The target was exodeoxyribonuclease III from Vulcanisaeta distributa, possibly a single domain of it. The site was a stretch of β-strands, rich in hydrophobic side chains and bordered by more polar loops. The binder was a 68-residue minibinder.

Target sequence: MTLTKIRPISIIKGLGIKEFDAEGRVITVEFNDFYVVNAYFPRAGDDLSRLSFKMSFCTAIERFLVNLRSGKPVIVCGGDFNIARDRIDSSFWDEKHPGLTPEERAWLNQFLKEGFIDTFRELHPSAKVFTWRSYRERWRAMRIDYCIVSEELRNKVTKAEVLSDVEGSDHVPVMIEINNED

Starting binder: MPKSKIRLDIDEKDGKPSIIIYSGSLPEGVTVLIIVDENGEIYSDATKDAEIYVLRDGKIIPVEEAKR

Co-folded model of the target and the binder:
């Protein structure tokens, strides 16, 4: 008996830009029908001293993702974006807090308007659910981890969840299920 | 090299034509990717070197063991 295993066609590490690739932030796996991208976005820093660097990273990865999409559908699952989109995505509201600044939120919401879907929010329009919670200040929680798909996959996503019961980190996992029928 | 663990309860597949993609964030800025295909086969990767563990049948096992 021979089991067929999922096999990548190619694996791309980084964005191809030394400034952003020094710490191993992005991996892209190519499959027959789509790309899967896993990314760790920089934090803007508690004093926002790294906000400019983060916004440059956002511009670079957006360009990278749009270019990938010209060849195949794109899935960004495990984007730790370190950005909460809107008030429903945070337990507190402070636009000077990293991940809540107008610049960061504007970028993410505009990126989604370029033909990308926040799958959790698409399937759960009103759910107040967080992917990260501060160990030190338990009242501070944010949805900053996303599974995003390019628009052509919208009707293939059958499930998008935040796995709040998984222990072991101050983040909880996110997941999507995709109907891969012909 | 940081050693990080993620605990995912991987759903048992029943032959439906679906793919499940999981991701989790670990300390030290590492994110982990796990993909389960239609046959229950597993692909895993991470943005940096990481030790990846999953929950199966109430046991925490290395993801490489879960790929059998």
């Amino acid at each position: 008996m021979t089991l067929t295993k999922i096999r990548p066609i190619s694996i791309i590490k980084g964005l191809g830009i030394k400034e952003f690739d020094a710490e191993g932030r992005v991996i892209t796996v190519e499959f027959n029908d789509f790309y899967v991208v896993n990314a760790y976005f920089p934090r803007a820093g508690d004093d926002l001293s790294r906000l400019s660097f983060k916004m440059s990273f956002c511009t670079a990865i957006e360009r990278f993702l749009v270019n990938l999409r010209s060849g195949k559908p794109v899935i960004v699952c495990g984007g730790d974006f370190n950005i909460a989109r809107d008030r429903i995505d945070s337990s507190f509201w402070d636009e000077k807090h990293p991940g809540l600044t107008p610049e960061e939120r504007a970028w993410l919401n505009q990126f989604l308007k370029e033909g990308f879907i926040d799958t959790f929010r698409e399937l759960h329009p009103s759910a107040k659910v967080f992917t990260w919670r501060s160990y030190r200040e338990r009242w501070r929680a944010m949805r900053i981890d996303y599974c995003i798909v390019s628009e052509e996959l919208r009707n293939k996503v059958t499930k998008a969840e935040v796995l709040s019961d998984v222990e072991g980190s101050d983040h909880v996992p996110v997941m999507i299920e995709i109907n891969n029928e012909d | 090299m940081p050693k990080s663990k993620i605990r995912l309860d991987i759903d048992e597949k029943d032959g439906k034509p679906s793919i499940i993609i999981y991701s989790g964030s670990l300390p030290e800025g590492v994110t982990v990717l796990i993909i389960v295909d239609e046959n229950g086969e597993i692909y895993s990767d991470a943005t940096k070197d990481a030790e990846i563990y999953v929950l199966r049948d109430g046991k925490i096992i290395p993801v490489e063991e879960a790929k059998r």

In the starting design, the binder's second strand paired with a target strand: binder Ile19, Ile21 and Ser23 made backbone hydrogen bonds to target Ile178, Ile176 and Val174, respectively. The binder's third and fourth strands covered neighboring parts of the site. All structures and binding changes described here came from a computational model, and none was observed experimentally. Substitutions always refer to the binder.

## Mutant 1: S18M, L26P, L33F

Binder Ser18 hydrogen-bonded to target Glu177, Leu26 grazed target Ser169, and Leu33 lay against target Val36 and Asn38. Predicted affinity decreased sharply from the start, and the mutant could not be placed reliably. Lost hydrogen bonding, a proline in a strand or crowding by phenylalanine could each have contributed.

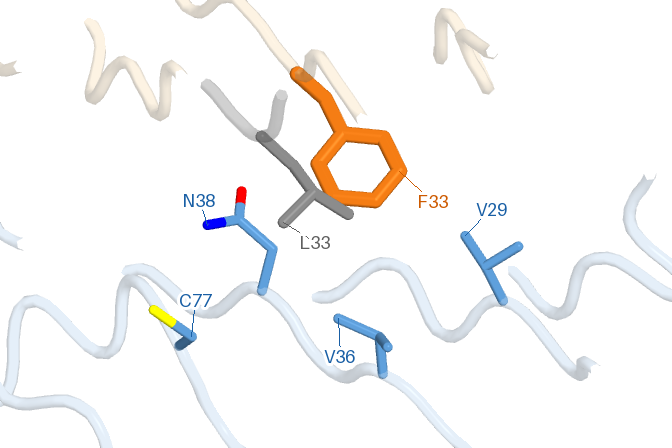
L33F overlaid on the earlier pose near target Val36 and Asn38, with the old side chain gray, the new one orange and target residues blue. Dashes in these pictures mark polar contacts in a single prediction; a bond that most other predictions lack is treated as absent in the text.

## Mutant 2: E41R, K48F, K67V

Binder Glu41 brushed target Ile6, Lys48 brushed target Glu23 and Gly24, and Lys67 had no stable contact. The combination was computed to be highly unfavorable. Its binding geometry was uncertain, and such faint original contacts did not explain the loss.

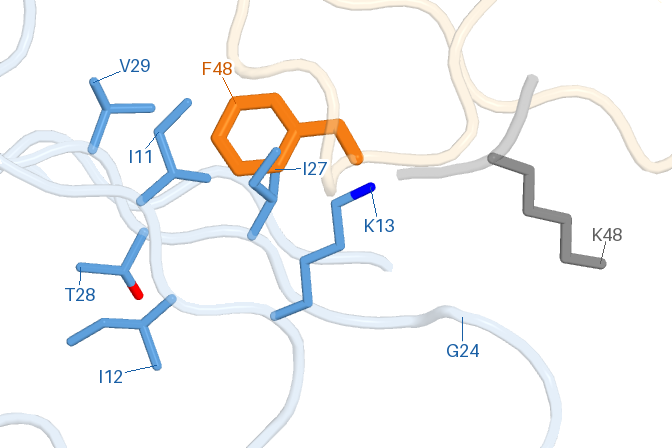
K48F overlaid on the earlier pose near target Ile11, Gly24 and Ile27.

## Mutant 3: T47N, K67P

Binder Thr47 rested on target Arg25 and Asn38, while Lys67 made no lasting contact. This mutant ranked far lower than the starting design, with no dependable model of the complex. Asparagine lacks threonine's methyl group and may have fitted less well, though the proline could also have mattered.

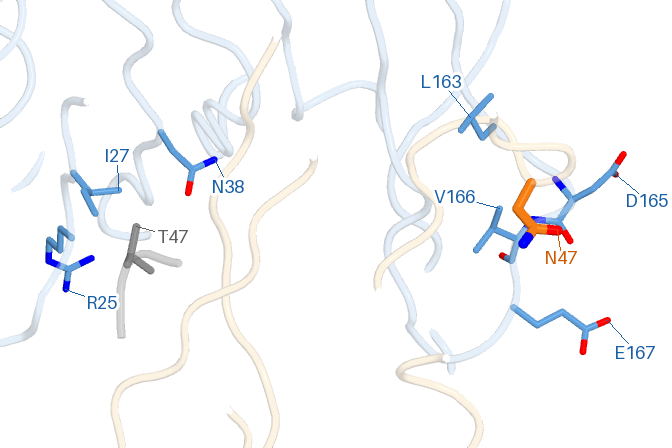
T47N overlaid on the earlier pose near target Arg25, Ile27 and Asn38.

## Mutant 4: I21Y, K48E, K67R

Binder Ile21 sat against target Ile75, Cys77 and Ile176; both lysines were peripheral. The mutant was expected to be a much weaker binder, and its position was unresolved. A large ring with a polar hydroxyl may have suited this hydrophobic patch poorly, but it was not tested alone.

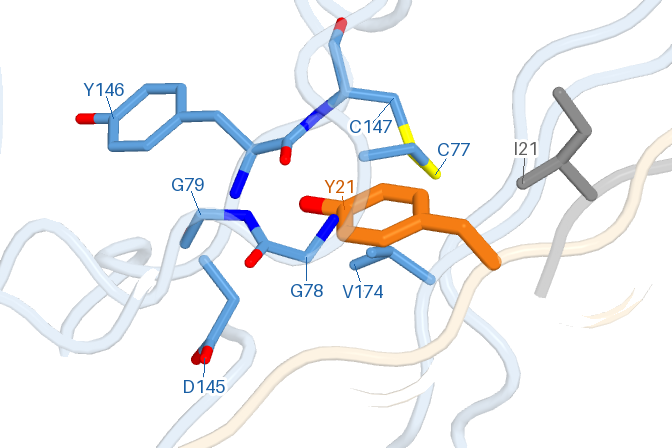
I21Y overlaid on the earlier pose near target Cys77, Asp145 and Val174.

## Mutant 5: T31Y, D45Y

Binder Thr31 hydrogen-bonded to target Asn38 and touched Tyr40, while binder Asp45 lay on target Ile27. The pair came out behind in the prediction.

Tyr31 kept target Tyr40 and hydrogen-bonded to Asp80 instead, and Tyr45 reached target Ile11 and Val29. Elsewhere, binder Ser25 lost its hydrogen bond to target Asp145, Tyr43 left target Val29, and Thr47 left target Arg25. The rings apparently gained contacts at their neighbors' expense.

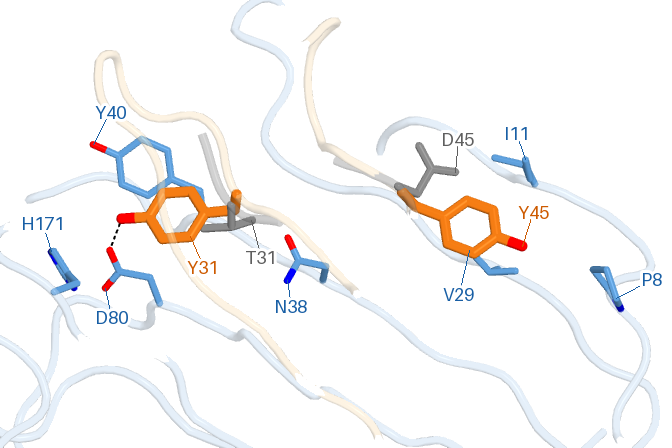
T31Y and D45Y with target Ile11, Val29, Tyr40 and Asp80.

## Mutant 6: D11E, T31Q

Binder Asp11 had no stable partner, and Thr31 contacted target Asn38 and Tyr40. Predicted affinity increased, making this the best design so far, and both substitutions were carried forward.

The longer Glu11 formed a salt bridge with target Lys159, despite approaching the like-charged Glu177. Gln31 gave up the hydrogen bond but lay across target Ala39 and Tyr40. Binder Thr47 gained target Ile27, while Ile21 lost side-chain contact with target Ile176. Extra reach at either substituted position may have helped.

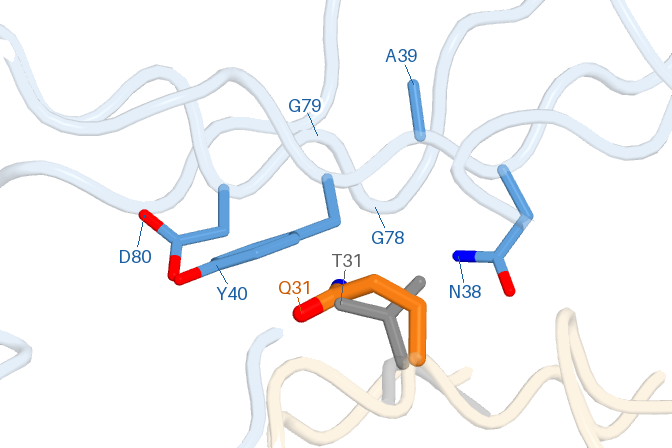
T31Q with target Asn38, Ala39 and Tyr40.

## Mutant 7: D9V, Q31T

Binder Asp9 had no consistent contact, and Gln31 covered target Ala39 and Tyr40. The mutant ranked lower than the best design so far.

Val9 found no partner either. Thr31 restored the hydrogen bond to target Asn38 but lost Ala39, and binder Ile21 regained target Ile176. Since Glu11 was still present, this suggested that glutamine's fit outweighed threonine's hydrogen bond, although D9V clouded the comparison.

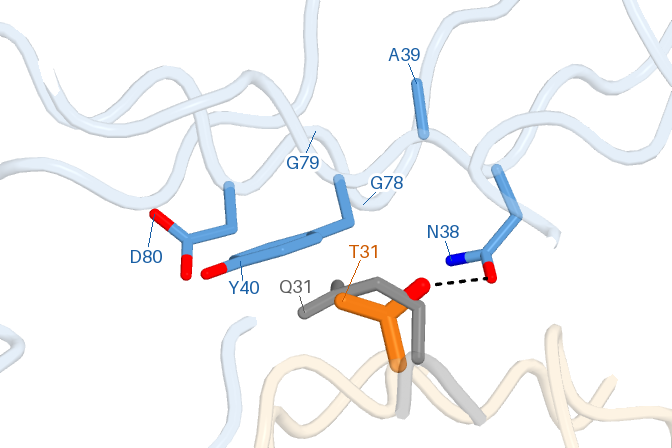
Q31T with target Asn38, Ala39 and Tyr40.

## Mutant 8: I21V, S23D, K48R

Binder Ile21 touched target Val36, Ile75 and Cys77. Ser23 hydrogen-bonded to target Asn38 and the Gly78 backbone, and Lys48 skimmed target Glu23. Together the substitutions were computed to be very unfavorable, leaving no trustworthy pose. Valine may have underfilled the hydrophobic patch, or aspartate may have buried a charge where a small hydroxyl had fitted.

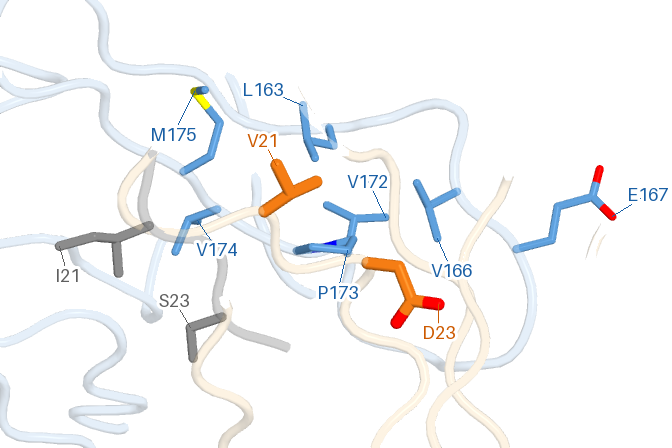
S23D and I21V overlaid on the earlier pose near target Pro173, Val174 and Met175.

## Mutant 9: L8M, I21W

Binder Leu8 only grazed target Leu163, while Ile21 occupied the patch at target Val36, Ile75 and Cys77. The mutant came out far behind in the prediction and could not be positioned with confidence. Tryptophan was plausibly too bulky beside the paired strands, though methionine's share was unknown.

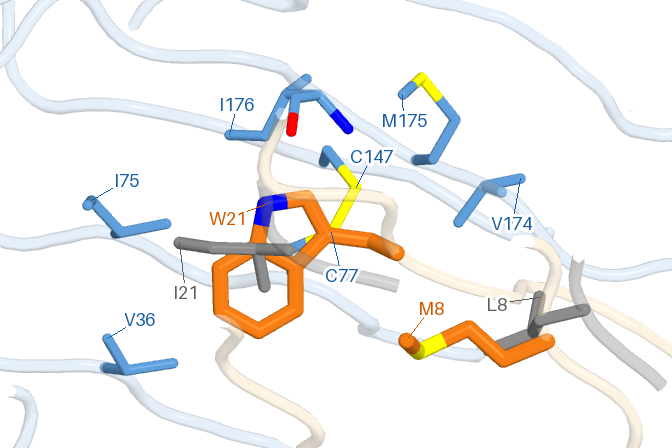
I21W and L8M overlaid on the earlier pose near target Val36, Ile75, Cys77 and Ile176.

## Mutant 10: Y22L, E38K

Binder Tyr22 lay over target Leu163 and Met175, and Glu38 hydrogen-bonded to target Thr4. A large decrease in affinity was predicted, with no reliable binding arrangement. Leucine may have covered less of that hydrophobic surface, while lysine reversed a charge and removed a hydrogen-bond acceptor.

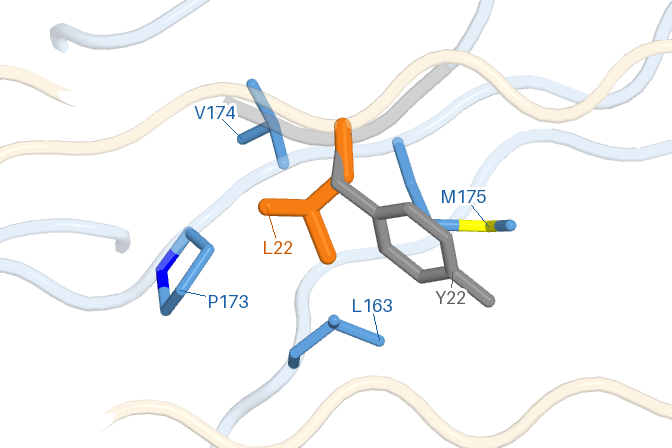
Y22L with target Leu163, Pro173 and Met175.

## Mutant 11: V32L, E38R

Binder Val32 had marginal contact with target Asn38, and binder Glu38 was hydrogen-bonded to target Thr4. This mutant was expected to be a weaker binder.

Leu32 made a backbone hydrogen bond to target Asn38, but Arg38 merely brushed target Thr4 and Glu181. Binder Gln31 lost target Ala39, while Ile21 regained target Ile176. Losing the acceptor at binder position 38 was a possible cause, consistent with the lysine mutant.

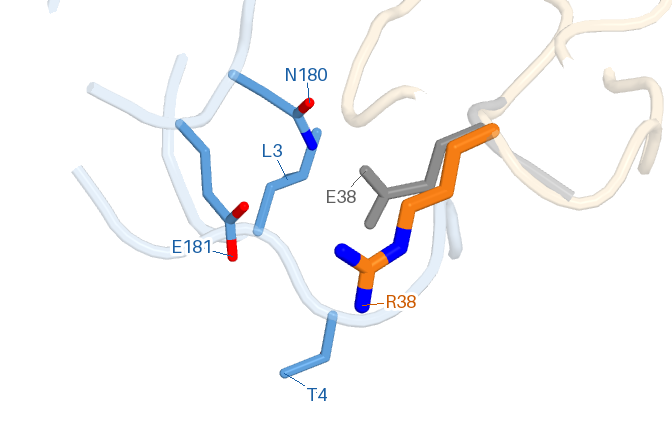
E38R with target Thr4, Asn180 and Glu181.

## Mutant 12: G24A, N39D, I60W

Binder Gly24 scarcely reached target Pro173, Asn39 hydrogen-bonded to the backbone of target Thr4, and Ile60 had no stable contact. The mutant ranked higher and became the best design so far, with all three substitutions retained.

Ala24 settled against target Pro173, and binder Ile6 gained target Val166. Asp39 lost the hydrogen bond, and Trp60 made no lasting contact. Alanine's methyl group filling a small gap was the simplest explanation, but no mutant isolated it.

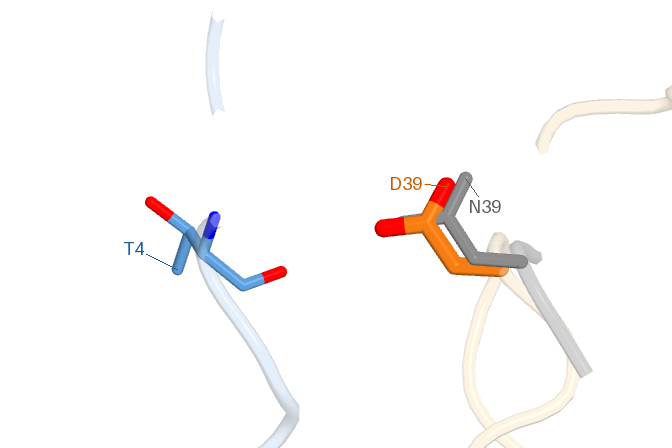
N39D with target Thr4.

## Mutant 13: L8F, I21F

Binder Leu8 now rested on target Pro173, and Ile21 contacted target Val36, Ile75, Cys77 and Ile176. Predicted affinity decreased steeply.

Phe8 had no stable partner. Phe21 lay against target Leu163, Val166 and Pro173, without the backbone hydrogen bond to Ile176, and binder Gln31 lost target Ala39. The ring apparently did not fit where isoleucine had, disturbing the strand pairing.

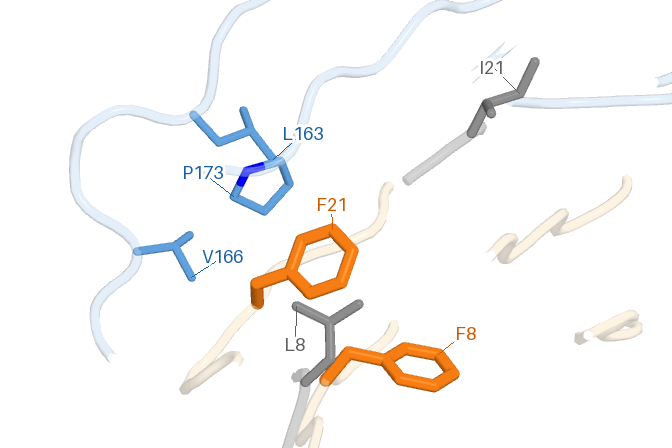
I21F and L8F near target Leu163, Val166 and Pro173, with the earlier binder overlaid on the new pose.

## Mutant 14: P17I, G29F, D39E

Binder Pro17 made a backbone hydrogen bond to target Asn180 and touched Glu181. Gly29 and Asp39 lightly contacted target Tyr40 and Thr4, respectively. The set was computed to be strongly unfavorable.

The binder adopted a different pose. Ile17 met target Ile6, Phe34 and Asn180 and formed the backbone bond to Ile178 previously made by binder Ile19, suggesting that the strand had slipped out of register. Phe29 touched target Glu23 and Tyr40, and Glu39 lost contact.

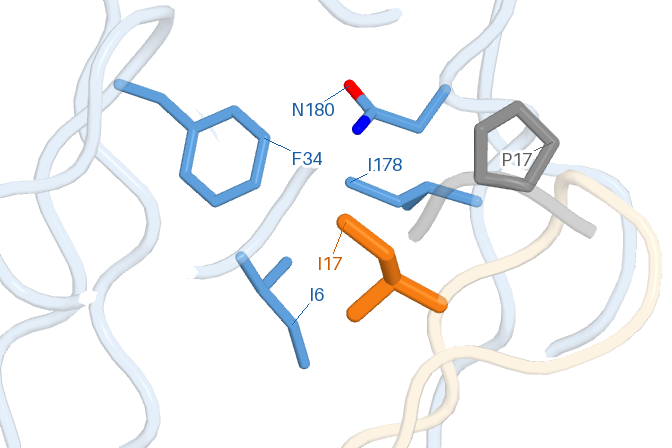
P17I near target Ile6, Phe34, Ile178 and Asn180, with the earlier binder overlaid on the new pose.

## Mutant 15: K13P, D45Y

Binder Lys13 had no persistent contact, and Asp45 lay on target Ile27. Predicted affinity was essentially unchanged, and neither substitution was kept.

Pro13 made no stable contact, while Tyr45 again reached target Ile11 and Val29. Binder Pro17 gained side-chain contact with target Asn180, but Glu38 lost its hydrogen bond to that residue, Gln31 left target Ala39, and Ile35 left target Ile6. Gains and losses seemingly canceled, hinting that T31Y had been the costlier substitution in mutant 5.

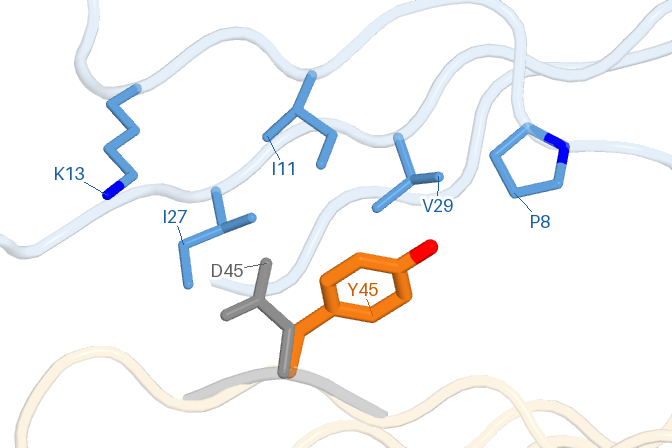
D45Y with target Ile11, Ile27 and Val29.

## The final design and the target's preferences

The best design overall was mutant 12, carrying D11E, G24A, T31Q, N39D and I60W. It ranked far higher than the start in predicted affinity, and its interface was modelled with confidence.

Final binder: MPKSKIRLDIEEKDGKPSIIIYSASLPEGVQVLIIVDEDGEIYSDATKDAEIYVLRDGKWIPVEEAKR

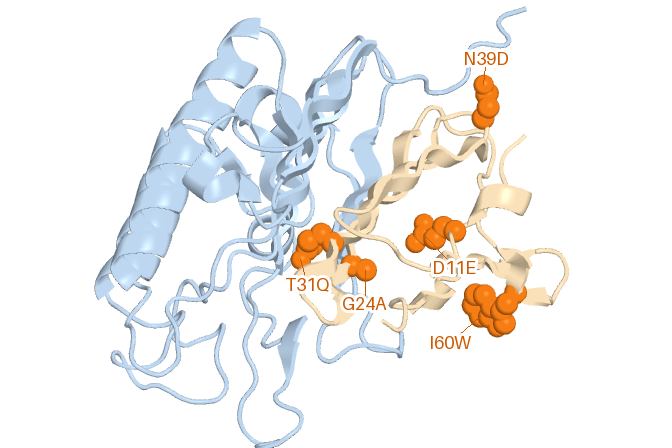
The final complex, with the target pale blue, the binder pale orange and side chains that differ from the start as orange spheres.

The predictions favored a binder strand paired in register with target Val174 to Ile178. Along it, they favored isoleucine at binder position 21 against target Val36, Ile75, Cys77 and Ile176, and tyrosine at 22 over target Leu163 and Met175. The best design also kept small hydroxyl side chains at 18, 23 and 25 for target Glu177, Asn38 and Asp145, respectively, and aliphatic ones at 19, 33 and 35 for the surface around target Phe31, Phe34 and Val36.

Around this core, the predicted gains came with glutamate at binder position 11 reaching target Lys159, alanine at 24 against target Pro173, and glutamine at 31 across target Ala39 and Tyr40. Every substitution was tested alongside others, so individual preferences remained inferences. With that caveat, the predictions favored avoiding aromatic rings or the shorter valine at binder position 21, aspartate at 23, tyrosine at 31, positive charge at 38, and changes that shifted the strand register.